# Fitting an antibody to the helices of Phhb

On one helix of the Phhb protein from Scheffersomyces, a leucine sits among acidic neighbors, an oily side chain in a stretch of negative charge. It lay within the site covered by the computationally designed antibody Fv described here.

Target sequence: MSKLLGSKVVLEQLKVINSLGKTNRWSLQPLATNNGSSYLTAKYQLKTFKTTWKFLNEVAKTADELRHHPTIETTYNKIDIKLTTHDEENHVTELDLELAKAIEEIYTTKFDKSAS

Starting antibody: VH: EVQLVESGAEVKKPGASVKVSCKASGYDFTFALIHWVRQAPGQRLEWMGWILPRRGSTKYSQKFQDRVTITRDTSASTAYMELSSLRSEDTAIYYCARQLLLPPLSPEDLDKNDYYYWGQGTLVTVSS VL: QSALTQPASVSGSPGQSITISCTGTSSNIGGYTPISWFQQHPGKAPKLMLYDASKRASGVSSRFSGSKSGNTASLTISGLQAEDEADYYCSSGWILRPLVFGGGTKLTVL

Here is the predicted structure of the unmutated complex.
């Protein structure tokens, strides 16, 4: 049984992740259950449908390499991402944080026009 | 306490294969990477690949991808590296190294669970 | 993806400070990639000294410090001691990126 992360550790790691793009887009949200279930979530918006799918393809490649997959909802140029570890009873694990960090890096280094 | 114990030294002939094991203890084997890194005599450290035991996912160095296979047995907390079609230049010490998925925020948070731990190394000698 | 460049050797006298550089590119040292430093004495496995560019591993003396600026990471050892004589390797890598090592620096304490 892997060790479940405390919310303090998760929130501190989210500060590191959010500092990559100088945004606060990644947050920890509880599920409606009282067993400590939760997910990481972020929203992205790109300029065009084509650019959105280029970004999503990079995210998909990354998730496939880890064999760890996000929930993704997309409409045109908007993306809503949720990360949790289903086989840990929908608790956030280190894999969720690492994938969130990777997704934020992909965005900030390759897709964020405002990054200088 | 974290330990990575590798299998014993091996002597092989060119063209053979070698499989080195790395038995882990003292941490959750499934939630940290195991890297394989080799070092030929007098040479620099050379990354070969990693495995994430929880998922079985792997990533290989481009140099080794055609000859290396990294596997694990989660019930035995053991990772394996197999290198095929051995040549004399494959003579080296082969290390496993565990890397945590998250860097510790401070030493006090993970005072006995450092970001990396290395096995003792396995000498593989390839000679005719 | 290019290898990380370290000086082949550096030397210093007991009590001095020395700095070992590790230079790469924006894709391996620059940006968001964690940087680690390892010490290796002859015949021994590497030992982690610094991680995430500047954080000390458990039990590592405060004489060891690290920094990163642009595409260069630096390891500084102050108050040099005889036991610091070893090979030092920088590395960069995430779970999702190949782990890259520098060529190593032999530190001699004279």
């Amino acid at each position: 049984m892997s060790k479940l992360l405390g919310s303090k550790v998760v929130l501190e790691q989210l500060k590191v992740i959010n500092s990559l793009g100088k945004t606060n887009r990644w947050s920890l949200q509880p599920l409606a259950t009282n067993n400590g279930s939760s997910y990481l979530t972020a929203k992205y918006q790109l300029k065009t449908f084509k650019t959105t799918w280029k970004f999503l393809n990079e995210v998909a490649k990354t998730a496939d390499e880890l064999r760890h997959h996000p929930t993704i909802e997309t409409t045109y140029n908007k993306i809503d991402i949720k990360l949790t570890t289903h086989d840990e009873e929908n608790h956030v694990t280190e894999l969720d944080l690492e994938l969130a960090k990777a997704i934020e890096e992909i965005y900030t280094t390759k897709f964020d026009k405002s990054a200088s | 306490e974290v330990q990575l114990v590798e299998s014993g030294a091996e002597v092989k002939k060119p063209g053979a294969s070698v499989k080195v094991s790395c038995k882990a203890s003292g941490y959750d084997f499934t939630f940290a990477l195991i890297h394989w890194v080799r070092q030929a005599p007098g040479q620099r450290l050379e990354w070969m690949g990693w495995i994430l035991p929880r998922r079985g996912s792997t990533k290989y160095s481009q140099k080794f991808q055609d000859r290396v296979t990294i596997t694990r047995d989660t019930s035995a907390s053991t990772a394996y590296m197999e290198l095929s079609s051995l040549r004399s230049e494959d003579t080296a010490i082969y290390y496993c190294a565990r890397q945590l998925l998250l860097p510790p925020l401070s030493p006090e948070d993970l005072d006995k669970n450092d970001y990396y731990y290395w096995g003792q190394g396995t000498l593989v000698t390839v000679s005719s | 993806q290019s290898a990380l460049t370290q000086p082949a050797s550096v030397s210093g006298s007991p009590g001095q400070s020395i700095t070992i550089s590790c230079t790469g590119t924006s894709s391996n040292i620059g940006g968001y990639t964690p940087i680690s430093w390892f010490q290796q004495h002859p015949g021994k496995a590497p030992k982690l000294m610094l991680y995430d560019a500047s954080k000390r591993a458990s039990g590592v003396s405060s004489r060891f410090s690290g920094s990163k600026s642009g595409n260069t990471a630096s390891l500084t050892i102050s108050g040099l001691q005889a036991e610091d004589e070893a090979d030092y390797y920088c590395s960069s890598g995430w779970i999702l990126r190949p782990l890259v090592f520098g060529g190593g620096t032999k530190l001699t304490v004279l």

None of these antibodies was made or assayed, so all structures and effects on binding are predictions. Heavy and light chain residues carry the prefixes H: and L:, numbered sequentially along each chain, and target residues have no prefix.

At the start, CDR-H3 lay against the helices bearing Q13 and L95, CDR-H2 reached the loop residues R67 and D87, and the light chain covered the surface around L66 and E105. A script chose the mutations, and each mutant was compared with the parent sequence, the best design up to that point.

## 1. H:L102T

H:L102T was predicted to impair binding severely. The leucine, in CDR-H3, had packed against Q13, E94 and L97, spanning two target helices. With threonine, the antibody could not be placed reliably on the target. A shorter, more polar side chain probably could not fill that space.

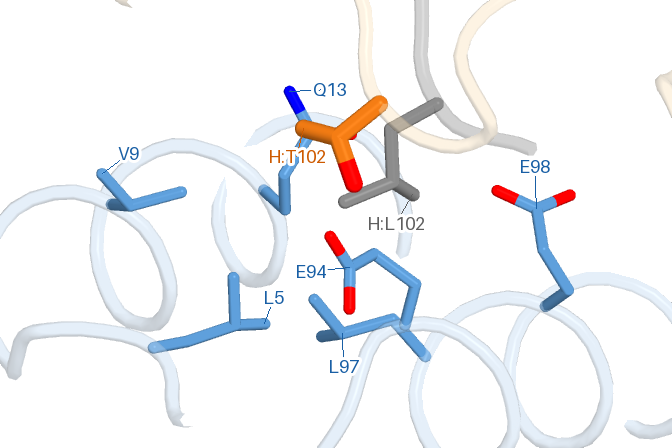
H:L102T near target Q13, E94 and L97, with the old side chain in gray, the new one in orange and target residues in blue. Dashes in these pictures mark polar contacts in a single prediction; the text follows the consensus of the predictions, so the two can differ.

## 2. H:S57Y

The H:S57Y mutant scored far below the parent sequence. This CDR-H2 serine had hydrogen-bonded to the backbone of L66 and rested against L66 and R67, where a helix gives way to a loop. The mutant's binding mode was uncertain, but a ring may be too bulky so close to the target's main chain.

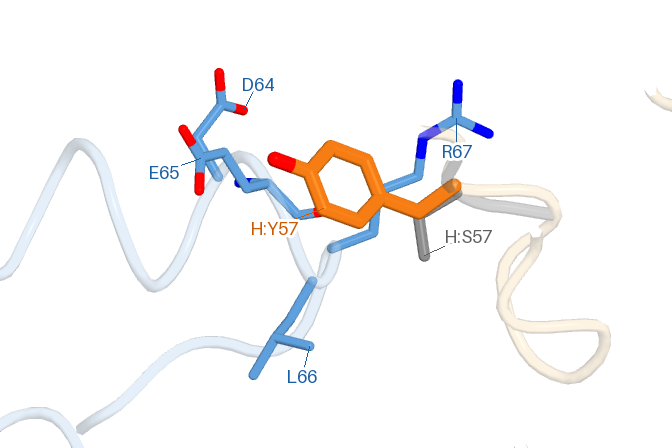
H:S57Y laid onto the parent sequence's pose, beside target E65, L66 and R67.

## 3. H:L52V and H:S57F

With H:L52V and H:S57F, the antibody was expected to be a much weaker binder. H:L52 had leaned on L95, and no dependable model emerged to show what either replacement did. Phenylalanine is bulky and cannot form serine's side-chain hydrogen bond, which fits the tyrosine result, though the shorter valine may share the blame.

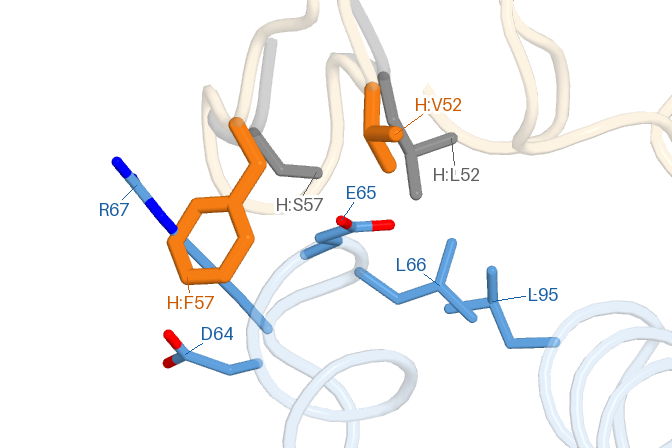
H:L52V and H:S57F laid onto the parent sequence's pose, near target L66, R67 and L95.

## 4. L:L96R

L:L96R was inferior by the score. In CDR-L3, the leucine had covered T62, L66 and A102, a largely nonpolar patch. Arginine kept A102 and formed a salt bridge with E105, but left T62 and L66. The ion pair apparently did not repay the lost packing, perhaps because L:R97 had already been pairing with E105.

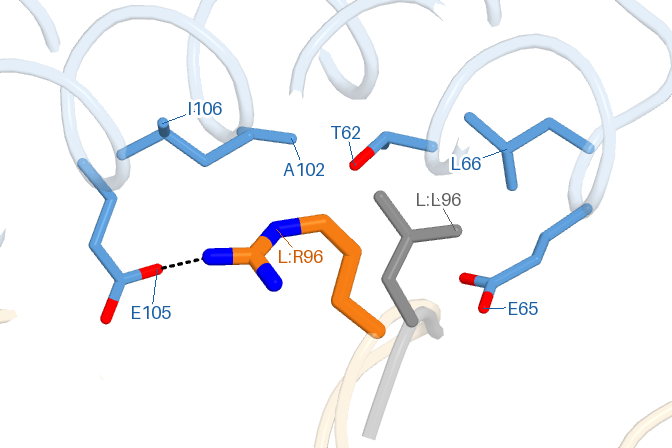
L:L96R among target T62, L66, A102 and E105.

## 5. H:R54Y and H:L102W

Combining H:R54Y with H:L102W was predicted to impair binding. The CDR-H2 arginine had formed salt bridges with D87 and E88, which neutral tyrosine cannot do, while tryptophan needs far more room than the leucine beside Q13 and L97. The complex was too uncertain to assign new contacts, and either mutation could have been responsible.

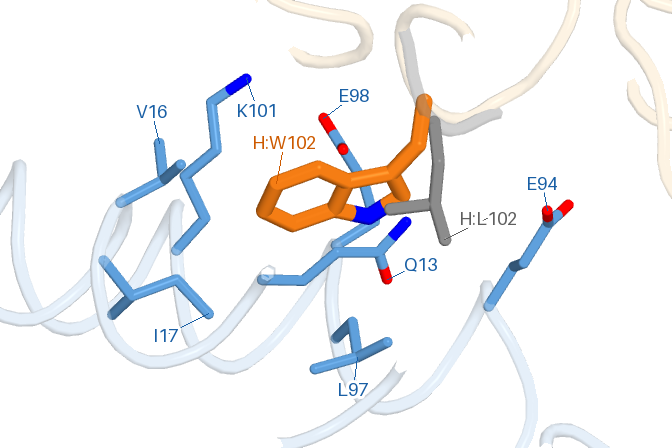
H:L102W near target Q13, E94, L97 and E98.

## 6. H:S57N

H:S57N scored above the parent sequence and was carried forward. Where serine had hydrogen-bonded to the backbone of L66, asparagine reached the backbones of both E65 and L66 while still resting on R67. A compact amide seems to suit this helix end better than either aromatic ring did.

Nearby, H:R54 traded E88 for packing on L95, and H:R55 lost its hydrogen bond to H68.

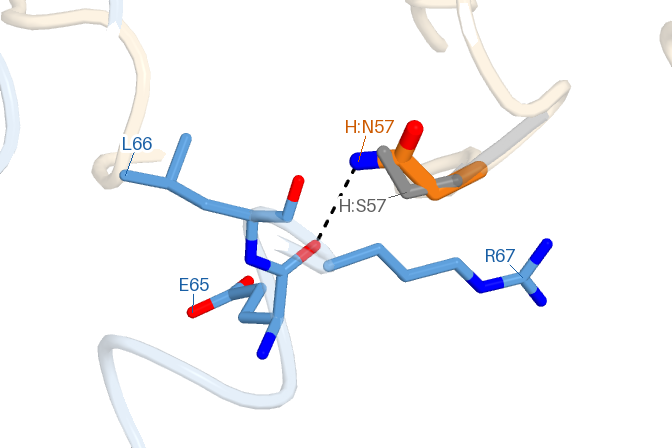
H:S57N alongside target E65, L66 and R67.

## 7. H:P107S and L:Y32W

The mutant carrying H:P107S and L:Y32W was expected to be a stronger binder, and it became the parent sequence. Just before this change, the CDR-L1 tyrosine had packed only on L20. Tryptophan spread across L20, G21, K101, E104, E105 and T108, with a backbone hydrogen bond to K101. Elsewhere, L:W94 gained E98 and H:N57 lost its bond to L66.

A broad indole can lie against the nonpolar stems of lysine and glutamate, making it the likelier contributor. Neither proline nor serine at H:107 touched the target steadily, but the serine could have helped by altering its loop.

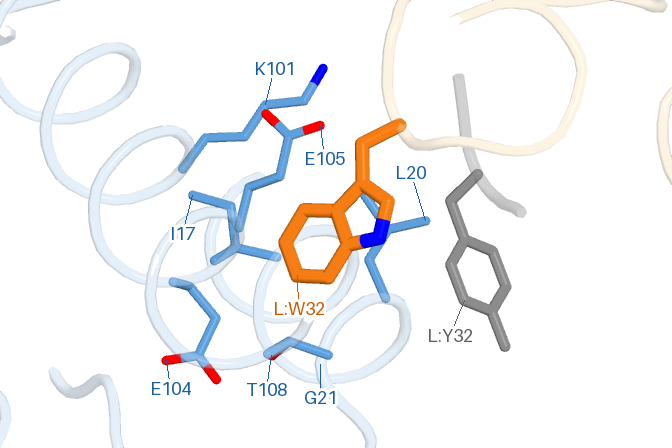
L:Y32W near target L20, G21, K101, E104, E105 and T108.

## 8. H:G56A and H:L105I

H:G56A with H:L105I scored about level with the parent sequence and was not kept. Alanine, like glycine, only grazed R67. At H:105, isoleucine retained leucine's packing on E12 and Q13 and exchanged V9 for V16, apparently swapping one nonpolar contact for a similar one along the same helix.

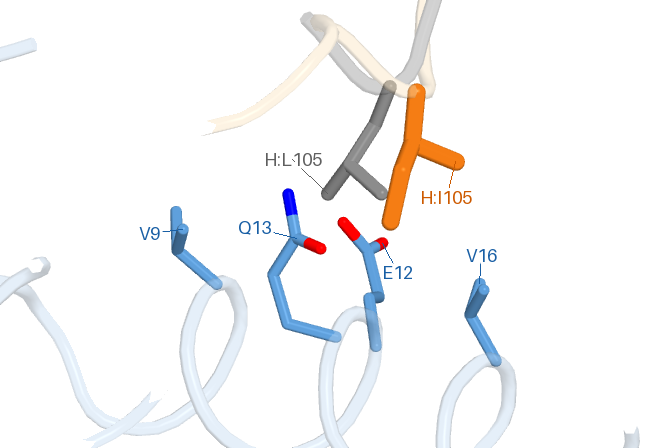
H:L105I beside target V9, E12, Q13 and V16.

## 9. H:R55Q and L:W32F

Together, H:R55Q and L:W32F were inferior by the score. Glutamine preserved the packing and hydrogen bonds with R67 but lost arginine's salt bridge to D87. Phenylalanine added a backbone hydrogen bond to E105, yet its smaller ring no longer reached G21 or T108. Lost charge, reduced coverage or both could explain the decline.

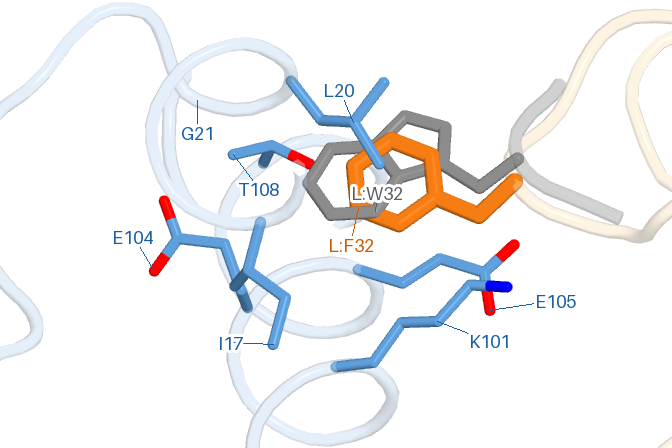
L:W32F near target L20, G21, K101, E105 and T108.

## 10. H:P103I

H:P103I left predicted binding essentially unchanged, so the proline stayed. It had only brushed Q13, whereas isoleucine made a backbone hydrogen bond to it. H:F31 gained E94, H:R55 regained H68 and H:L105 reached V16, while H:R54 left L95. The contacts do not explain why these additions brought no benefit.

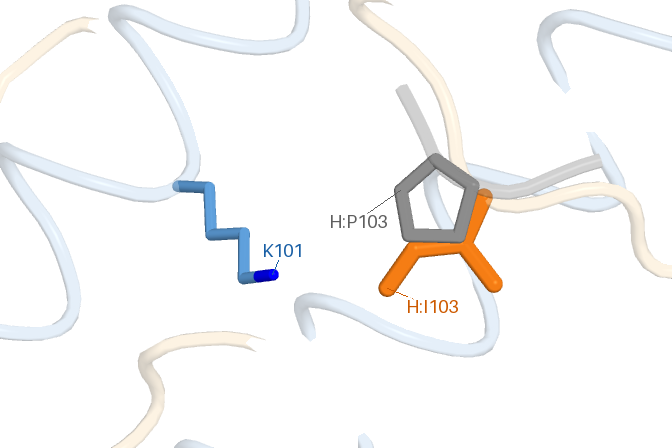
H:P103I with target K101.

## 11. H:R54N

The H:R54N mutant was expected to be a weaker binder. Arginine had paired with D87 and packed on L95, but asparagine made no lasting contact. This single mutation suggests that the position needs length and positive charge to reach the acidic loop, consistent with the earlier mutant containing H:R54Y.

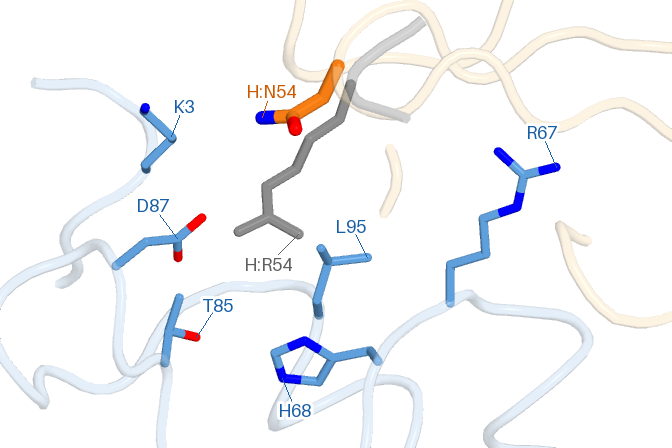
H:R54N near target D87 and L95.

## 12. H:L102Y and H:L105M

Introducing H:L102Y and H:L105M put the antibody far below the parent sequence in score. H:L102 had nestled among Q13, E94, L97 and E98, and H:L105 had lain on V9, E12 and Q13. The mutant could not be positioned with any certainty. Methionine's part is unknown, but threonine, tryptophan and now tyrosine at H:102 had all accompanied uncertain complexes, hinting at a close fit for leucine.

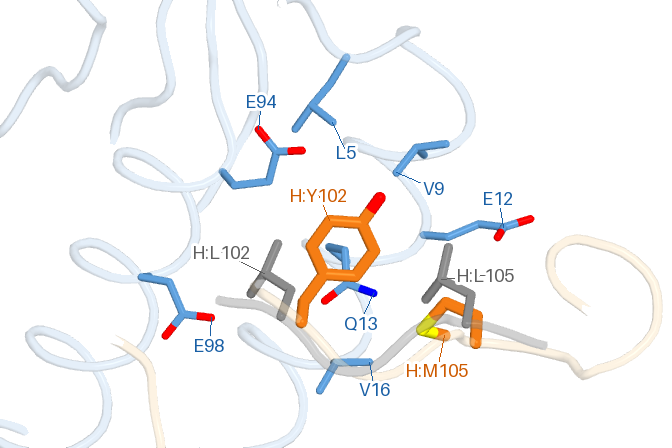
H:L102Y and H:L105M near target V9, E12, Q13, E94 and E98.

## 13. H:L101Y and L:L96V

H:L101Y plus L:L96V was predicted to impair binding. Tyrosine kept leucine's contacts with E94 and L95 and added E98, while valine kept T62 and A102 and added L66. H:L52 also gained L66, but H:F31 and H:R54 both lost L95. The larger ring may have displaced those neighbors, although valine's effect cannot be separated out.

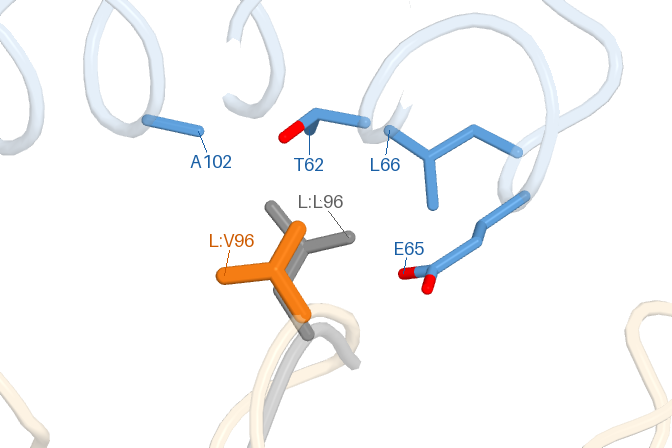
L:L96V among target T62, L66 and A102.

## 14. H:L52R and H:L105T

The H:L52R and H:L105T mutant was superior by the score and replaced the parent sequence. By then H:L52 had only skimmed L66 and L95, whereas arginine formed a salt bridge with E98. Threonine gave up V9, kept packing on E12 and Q13, and added a hydrogen bond to E12. Both mutations gave a glutamate a polar partner, so either or both may have helped.

H:S107 also engaged K8 and E12, and H:F31 reached E88. Meanwhile, H:R55 lost a hydrogen bond to the R67 backbone and L:W94 left E98.

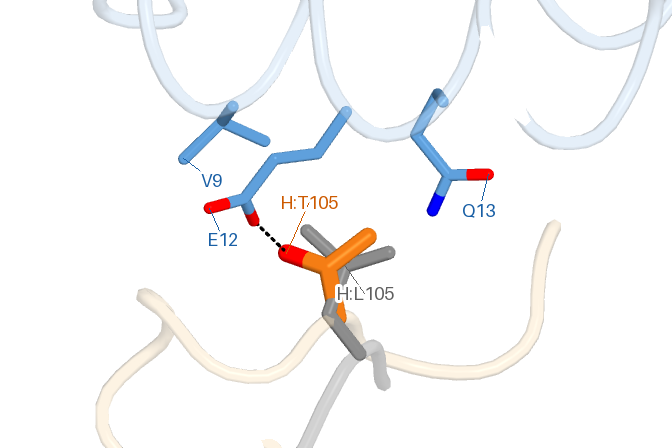
H:L105T beside target V9, E12 and Q13.

## 15. H:T30L and H:F31H

With H:T30L and H:F31H in CDR-H1, the antibody was expected to be a far weaker binder. H:T30 had made no stable contact, and leucine hardly reached E94. Phenylalanine had covered E88, T93 and L95, while histidine packed only on E94.

Despite small gains elsewhere, H:R54 lost its salt bridge with D87, H:L101 left L95 and H:T105 stopped packing on E12. The nonpolar ring may have anchored this region, though the added leucine could also have disturbed it.

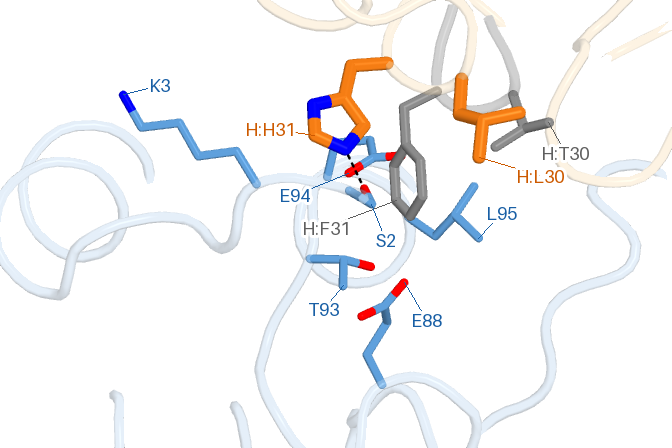
H:T30L and H:F31H near target E88, T93, E94 and L95.

## What Phhb wants from a binder

The best design was mutant 14, which carried H:L52R, H:S57N, H:L105T, H:P107S and L:Y32W. It scored far above the starting antibody, and its interface was modelled with confidence.

Final antibody: VH: EVQLVESGAEVKKPGASVKVSCKASGYDFTFALIHWVRQAPGQRLEWMGWIRPRRGNTKYSQKFQDRVTITRDTSASTAYMELSSLRSEDTAIYYCARQLLLPPTSSEDLDKNDYYYWGQGTLVTVSS VL: QSALTQPASVSGSPGQSITISCTGTSSNIGGWTPISWFQQHPGKAPKLMLYDASKRASGVSSRFSGSKSGNTASLTISGLQAEDEADYYCSSGWILRPLVFGGGTKLTVL

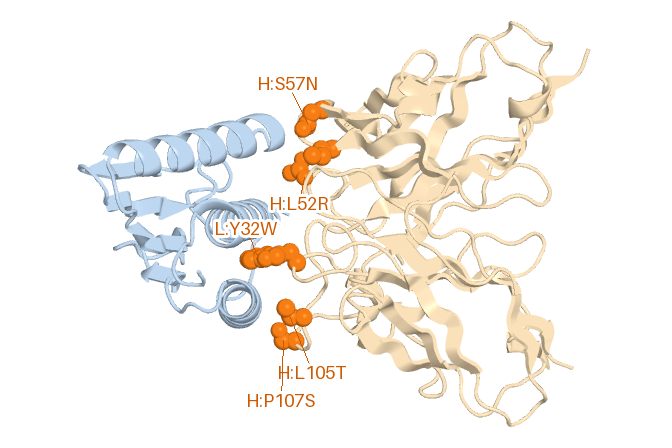
The final complex, with the target in pale blue, the antibody in pale orange and side chains that differ from the start as orange spheres.

The predictions favored well-fitted nonpolar side chains on the helices: H:L102 between Q13 and L97, H:F31 and H:L101 around L95, and L:I95 and L:L96 over L66. The wider surface from L20 to K101 and T108 appeared to suit tryptophan at L:32.

Around that packing, the favored design met acids with arginines: H:R54 and H:R55 at D87, H:R52 at E98 and L:R97 at E105. Small polar residues supplied hydrogen bonds, from H:N57 to the E65 backbone and from H:T105 and H:S107 to E12. Of the retained mutations, only H:S57N was scored alone.

The clearest things to avoid, by prediction, were threonine at H:102, tyrosine at H:57, shortening and neutralizing H:R54, and trading the packing of L:L96 for a salt bridge. Paired mutations also cautioned against rings at H:102 and against disturbing the cluster around L95.